Designing a minibinder against a DUF4326 domain-containing protein from Streptomyces

Target sequence: MTTTVINLKGRIHEYGPRLEHAPSGLVYVGRALYRGGWHLAGHKLFNPYTVGARHTREQALALYREHLLDRPDLLALMPELRGKTLACWCAPEQCHAHVIAEFADDPEAVGRSEGQLFGPLGFTA

Starting binder sequence: SEEEERIEEEYREMKEFFEKGGMAEALVEFARAYEALKKMGLSPEEMARRANEAFLAIYNKYEARMR

Here is the predicted structure of the unmutated complex.
Amino acid sequence: MTTTVINLKGRIHEYGPRLEHAPSGLVYVGRALYRGGWHLAGHKLFNPYTVGARHTREQALALYREHLLDRPDLLALMPELRGKTLACWCAPEQCHAHVIAEFADDPEAVGRSEGQLFGPLGFTA
Amino acid sequence: SEEEERIEEEYREMKEFFEKGGMAEALVEFARAYEALKKMGLSPEEMARRANEAFLAIYNKYEARMR
């Protein structure tokens, strides 16, 4: 089962301003957005680390990964998102939606990230 | 500026929405509303917000007529 990421840019005609015409498996995972014709409420999993003057893309993604690992309530959402299409504004560039997809598709990836300090033997159990 | 360019790109996309939908009356109405907003001297943030409000009001009006 594969969780995928799409970019909504230029696709308002396809999905409607509120995603009211989107397939049932499409989930918007970005910040609230009320411009460019869009009327989208934000998702709990939005990325609080803005790419730009404050963070490079790599820094923002590293911070976002730590954010999820420190938030069991957010990690609990990953099973609901497994196999869904995550909508954001970034693809094909990497963004927080790709981190979500990674964790949704591989629950053991969360354990591996936390267990990195134990080395290879930590993964045999 | 980058924000002014973004607002113009958003306008083109919103206009294209009405064009692809065959909504000629909505397109004319939106173009008029957008030009009126430009004359108000709004900050970029306010311009983006008000343009979006105008778009959605027009969209809702004409969507309801289509059943």
């Amino acid at each position: 089962m594969t969780t995928t990421v799409i970019n909504l840019k230029g696709r308002i005609h396809e999905y409607g301003p509120r995603l009211e015409h989107a397939p049932s498996g499409l989930v918007y995972v970005g910040r609230a957005l009320y411009r460019g014709g869009w009327h989208l409420a934000g998702h709990k999993l939005f990325n609080p680390y803005t790419v730009g003057a404050r963070h490079t893309r790599e820094q923002a993604l590293a911070l976002y990964r730590e954010h999820l690992l420190d938030r069991p309530d957010l990690l609990a959402l990953m099973p609901e998102l497994r196999g869904k299409t995550l909508a954001c504004w970034c693809a094909p560039e990497q963004c927080h939606a790709h981190v979500i997809a990674e964790f949704a598709d591989d629950p053991e990836a969360v354990g591996r990230s936390e267990g990195q300090l134990f080395g290879p033997l930590g993964f045999t159990a | 500026s980058e924000e002014e360019e973004r607002i113009e790109e958003e306008y083109r996309e919103m206009k294209e929405f009405f064009e692809k939908g065959g909504m000629a009356e909505a397109l004319v109405e939106f173009a008029r509303a957008y030009e009126a907003l430009k004359k108000m001297g709004l900050s970029p943030e306010e311009m983006a917000r008000r343009a979006n409000e105008a778009f959605l009001a027009i969209y809702n009006k004409y969507e309801a007529r289509m059943r």

All structures and binding changes described here are computational predictions rather than measurements.

What happens when the starting binder receives K39A+N60D? The pair is predicted to be strongly beneficial. On the binder's third helix, N60 forms a hydrogen bond with the target's R18, and D60 turns this into a salt bridge. Aspartate is about the size of asparagine, so it offers the arginine a negative charge at the same reach. Binder position 39, on the second helix, has no steady target contact as lysine or alanine. The salt bridge is the likelier source of the gain, although the mutations are not tested separately. Both are carried forward as the baseline.

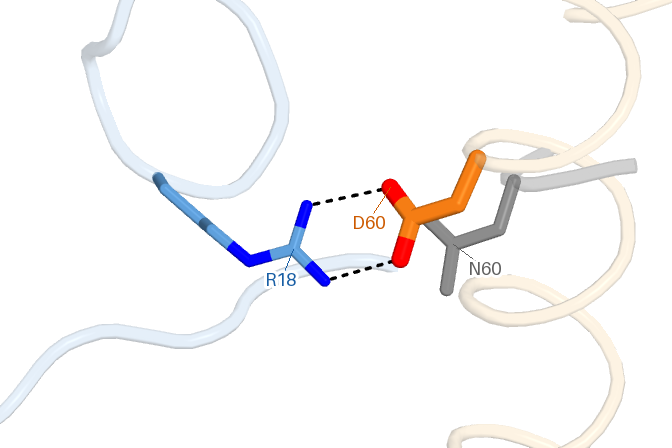
N60D is shown with the target's R18, with the old side chain in gray, the new one in orange and target residues in blue. The close-ups each come from a single predicted structure, whose polar contacts are dashed; the discussion ignores those that don't recur across predictions.

How does this baseline respond to E10P+E63D? The change is computed to be highly unfavorable, and the variant cannot be placed reliably on the target. E10, in the binder's first helix, normally lies against the target's R35 and G36 and forms a salt bridge with R35. Proline removes the charge and tends to distort a helix. On the third helix, the shorter D63 may miss the hydrogen bond that E63 makes to the target's H21. Neither mutation is kept.

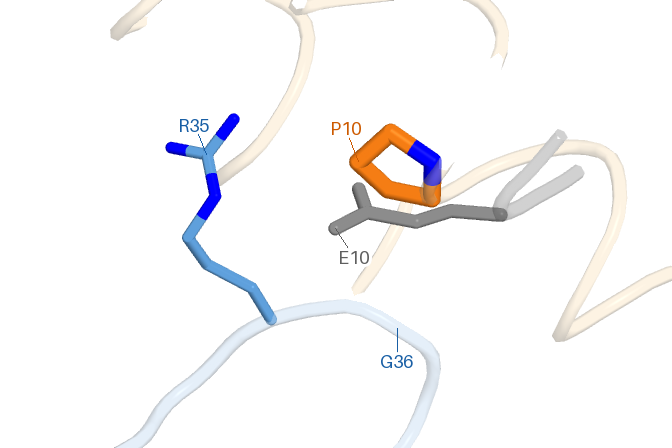
A close-up of E10P includes the target's R35 and G36.

What does E3K+F17L+L56V do? It is predicted to be severely deleterious, with no dependable bound structure. E3K puts a positive charge where the binder had a salt bridge to the target's R35. F17, on the first helix, rests against the target's I12 and H13, while L56, on the third, rests against the target's P17 and H39. Both replacements remain hydrophobic but are smaller, and may leave gaps. Any of these changes could be responsible, and the baseline stands.

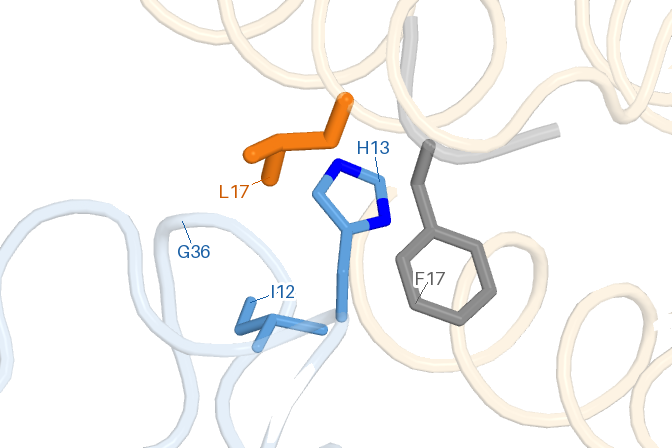
F17L appears beside the target's I12, H13 and G36.

Next, what is the effect of R6D+F17V? The combination is computed to be very unfavorable, and the binding mode becomes uncertain. R6, on the binder's first helix, sits near the like-charged R35 of the target, so aspartate might seem a better partner. But R6 also packs against that arginine, which a short side chain may not manage. Meanwhile, valine offers the target's I12 and H13 much less surface than F17 does. A useful charge swap could be masked here, but both mutations are dropped.

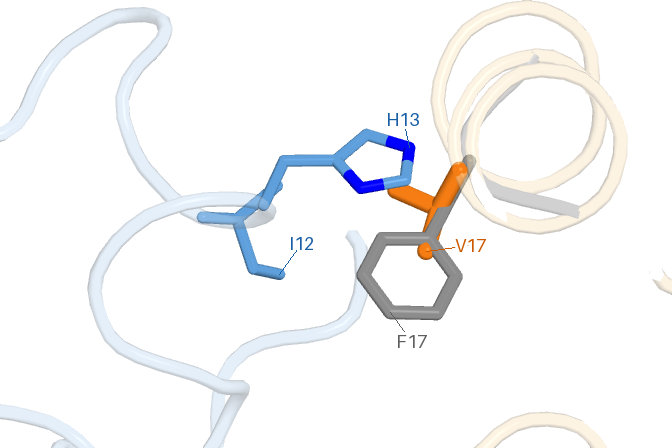
F17V is laid onto the earlier design's pose, next to the target's I12 and H13.

Consider N52L+F55L+E63D, all on the binder's third helix: how does it fare? The set is predicted to be strongly deleterious and yields no convincing complex. N52 nestles into a target loop, touching Y34, R35 and G37 and hydrogen bonding to the backbone of Y34, G37 and W38. Leucine is similar in size, but its side chain cannot form hydrogen bonds. F55L also removes the ring lying on the target's G37, and E63D again shortens the partner of the target's H21. The baseline is unchanged.

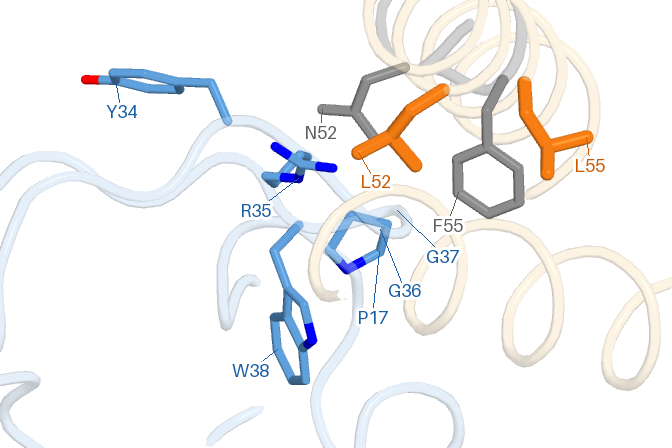
N52L+F55L is overlaid on the earlier pose, with the target's P17 and Y34 through W38.

What follows from E13L+G21Q+L27R? This round is computed to be favorable. G21, on the binder's first helix, only grazes the target's H13, whereas Q21 reaches out to form a hydrogen bond with its backbone. Glutamine also generally suits a helix better than glycine. Binder positions 13 and 27 have no steady target contact before or after.

Elsewhere, the binder's F17 gains packing against the target's P17, while its E10 and Y59 lose packing against the target's R35 and E20, respectively. The new hydrogen bond plausibly helps, though its share cannot be separated from the rest. All three mutations join the baseline.

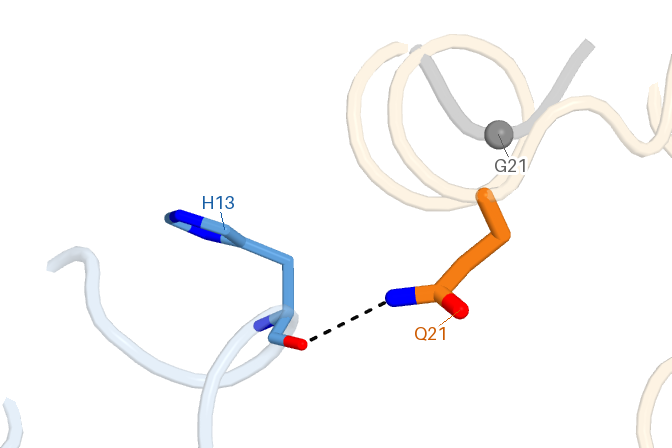
G21Q is drawn with the target's H13.

Where does M14D+A48E lead? Its predicted effect is highly deleterious, leaving no well-defined placement on the target. M14, on the binder's first helix, covers the target's G36 and G37. Glycines leave their backbone accessible, and a flexible, nonpolar methionine can settle closely over it. Aspartate is shorter and costly to bury. A48, on the third helix, only brushes the target's R35, so glutamate might find a charge partner there but might also lack room. The pair is discarded.

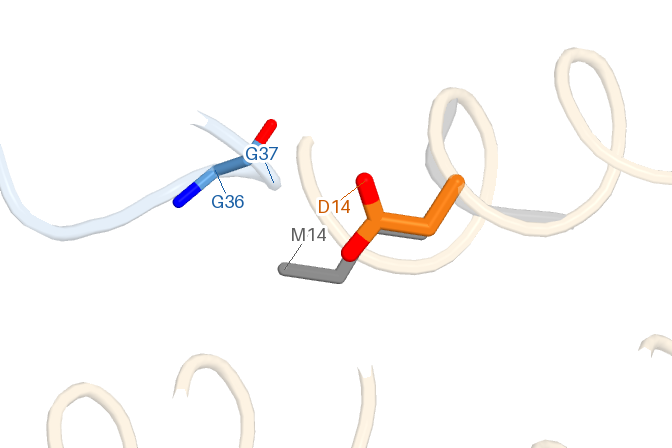
M14D is superimposed on the earlier pose beside the target's G36 and G37.

How do the three mutations E10Q+L56R+Y59E turn out? Together they are computed to be strongly unfavorable, and no trustworthy complex emerges. E10Q gives up the charge that pairs with the target's R35. L56R brings a charge into the snug contact with the target's P17 and H39. Y59, on the binder's third helix, lies against the target's P17 and hydrogen bonds to its E20 and H21. Glutamate lacks the ring and could repel that E20. With so much disturbed, no single cause stands out, and the baseline stays.

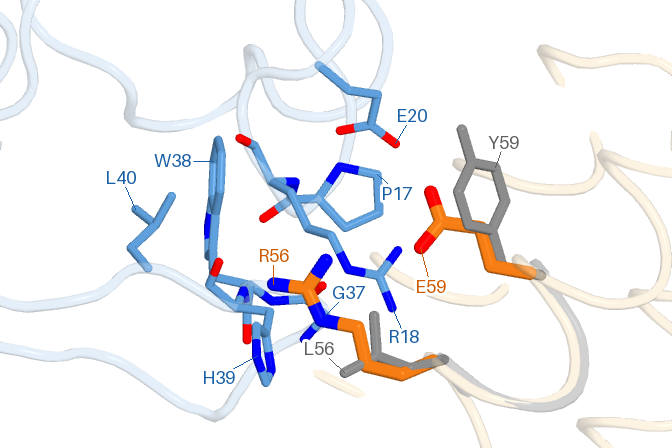
L56R+Y59E is set on the earlier pose among the target's P17, R18, E20 and G37 through L40.

What about F17I+N52D? A large deleterious effect is predicted, with the binder's position left unresolved. Isoleucine probably cannot span the target's I12, H13 and P17 as the binder's F17 does. N52 now hydrogen bonds to the backbone of the target's Y34, G36, G37 and W38. Its amide can both donate and accept hydrogen bonds, while charged aspartate only accepts them. The same swap that is retained at binder position 60, facing an arginine, may therefore be ill suited to facing backbone. Neither mutation goes forward.

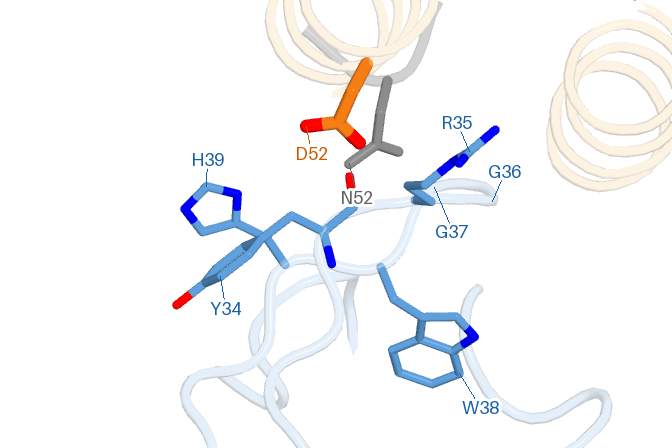
N52D is shown against the target's loop from Y34 through H39.

What is the result of E10D+K20E+E63Q? It is computed to be very unfavorable, although this variant still has a defined interface. D10 keeps the salt bridge to the target's R35 and the packing against G36. Binder position 63 is by now only in faint contact with the target's H21, as either glutamate or glutamine. The visible loss is on the binder's first helix, where K20 lies against the target's H13 and its replacement hardly reaches it. That makes K20E a suspect, but the contacts do not fully explain so large a drop. The baseline is retained.

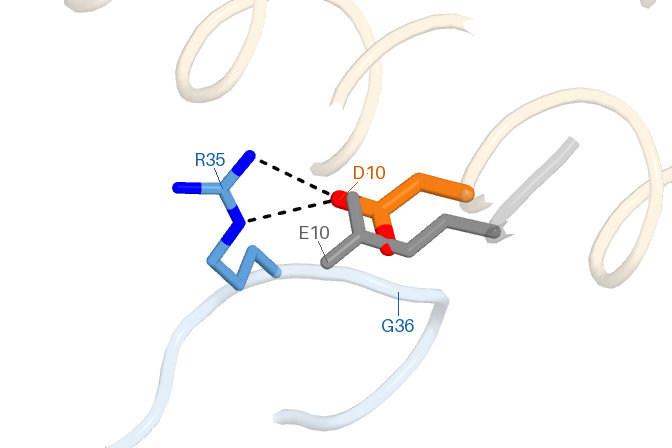
E10D is pictured with the target's R35 and G36.

How does the binder do with F17A+K20H+F55A? These mutations are predicted to be severely deleterious, and the docking is no longer reliable. The alanines strip away the ring that meets the target's I12, H13 and P17 and the ring that covers its G37. Histidine may also fail to follow the target's H13 as the long, flexible K20 does. Lost packing on both contacting helices is a reasonable explanation, and the variant is set aside.

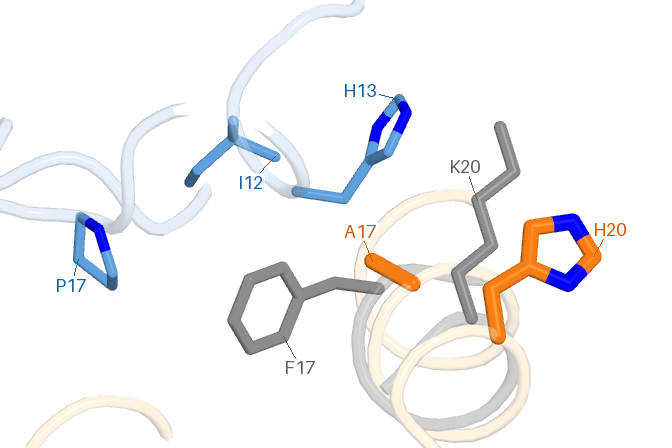
F17A+K20H is laid over the earlier pose with the target's I12, H13 and P17.

What comes of E3L+E10I? The computed result is highly unfavorable, without a credible bound arrangement. Both binder glutamates form salt bridges with the target's R35, and neither hydrophobic replacement can do so. Their loss also leaves the binder's R6 beside that arginine with less negative charge nearby, which may add repulsion. The baseline keeps both glutamates.

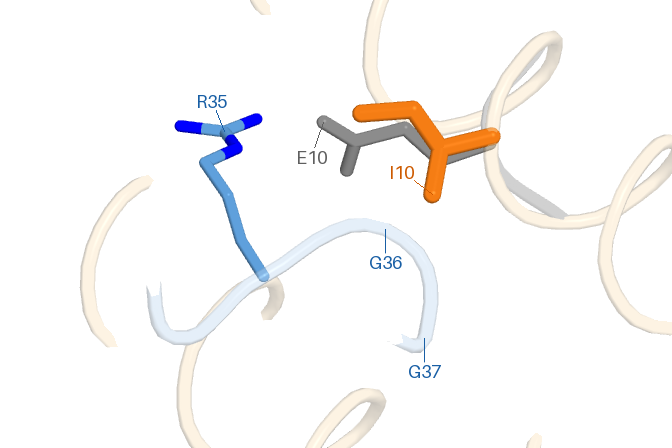
E10I is placed on the earlier pose near the target's R35, G36 and G37.

What happens with A48Q+F55N? The pair is predicted to be strongly deleterious, and how it would bind is unclear. Glutamine adds bulk where the binder's A48 just touches the target's R35. Asparagine replaces the broad face of F55 on the target's G37 with a small polar group. Crowding, lost packing or both could account for the result, and neither mutation is adopted.

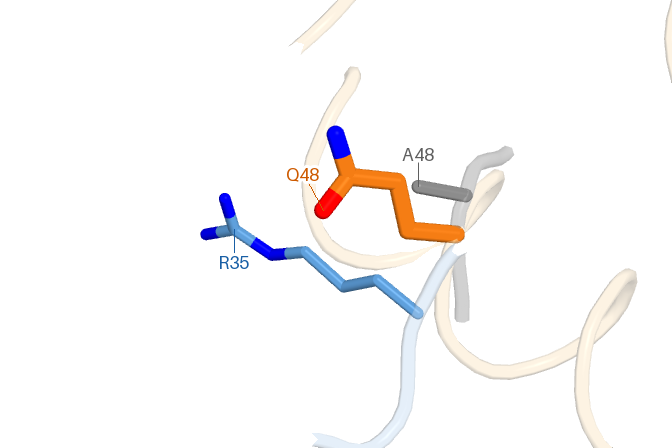
A48Q is displayed next to the target's R35.

And I7V+N52E? This round is computed to be very unfavorable, again with no settled position on the target. I7, on the binder's first helix, makes only marginal contact with the target's R35, so trimming it seems the milder change. N52E lengthens and charges a side chain fitted to the target's backbone between Y34 and W38. Like leucine and aspartate, glutamate lacks asparagine's donor group, which may be their shared problem. The baseline holds.

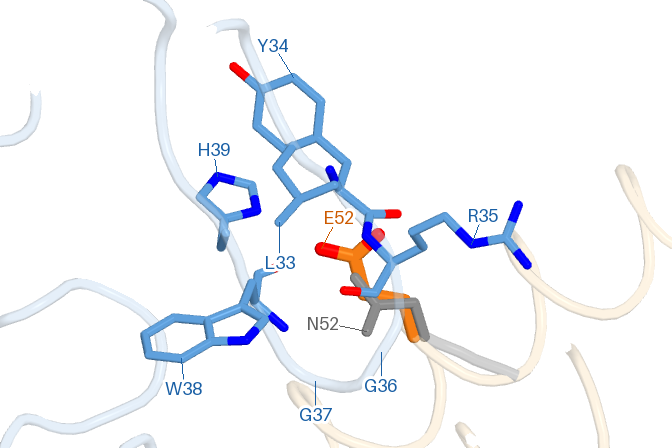
N52E is overlaid on the earlier pose, with the target's L33 through H39.

How does A48Q+F55H compare with the baseline? It is predicted to be highly deleterious and gives no reliable complex. Histidine keeps a ring at binder position 55, but a smaller, more polar one that may cover the target's G37 less well. Since A48Q appears in both this variant and the F55N one, crowding near the target's R35 could equally explain both results. The mutations are not kept.

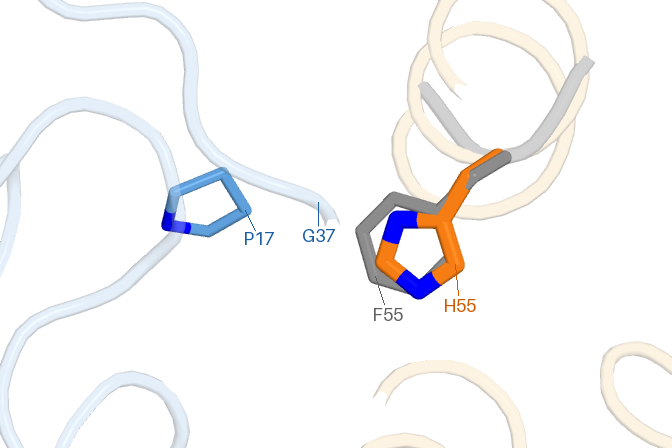
F55H is superimposed on the earlier pose beside the target's P17 and G37.

What does A48F+D60E bring? Its effect is computed to be strongly unfavorable, with the bound structure in doubt. Phenylalanine is far bulkier than the binder's A48 and may not fit beside the target's R35. E60 preserves the negative charge, but its extra length could upset the salt bridge that D60 makes with the target's R18. The baseline remains in place.

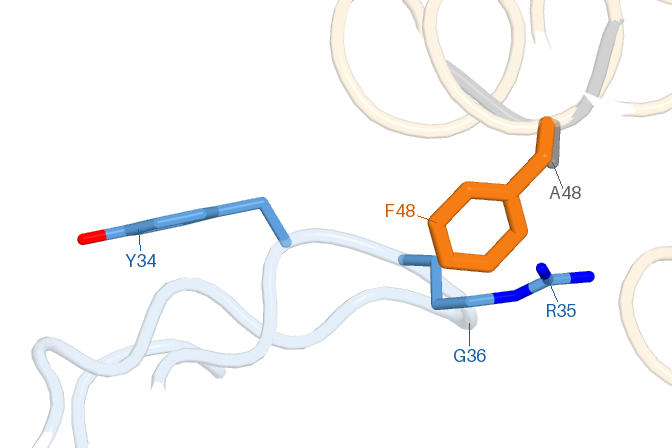
A48F is set on the earlier pose with the target's Y34, R35 and G36.

The best design overall carries E13L+G21Q+L27R+K39A+N60D. It has a confidently modelled interface and is predicted to bind far better than the starting binder.

Final binder sequence: SEEEERIEEEYRLMKEFFEKQGMAEARVEFARAYEALKAMGLSPEEMARRANEAFLAIYDKYEARMR

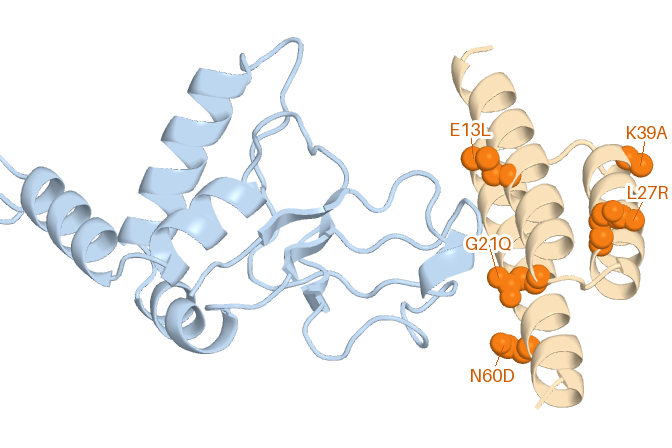
The whole final complex is shown with the target in pale blue, the binder in pale orange and side chains that differ from the start as orange spheres.

What, then, does this target want from a binder? Every round combines mutations, so the preferences at single positions are inferences. The predictions favor acidic partners for the target's arginines: binder E3 and E10 for R35, and binder D60 for R18. Along the target's glycine-rich loop, they favor the amide of N52 for backbone hydrogen bonds, with the nonpolar M14 and F55 covering the glycines. Around the target's I12, H13, P17 and H39, they favor full-sized packing from binder F17, K20, L56 and Y59. Hydrogen bonds complete the interface, from binder Y59 to the target's E20 and H21 and from binder Q21 to the backbone of the target's H13.

The predictions weigh against shrinking the binder's aromatic side chains, replacing N52, removing the acids near the target's R35, putting charges at binder positions 14, 56 or 59, and enlarging A48. They favor leaving this core intact and adding well-matched polar contacts at its edges.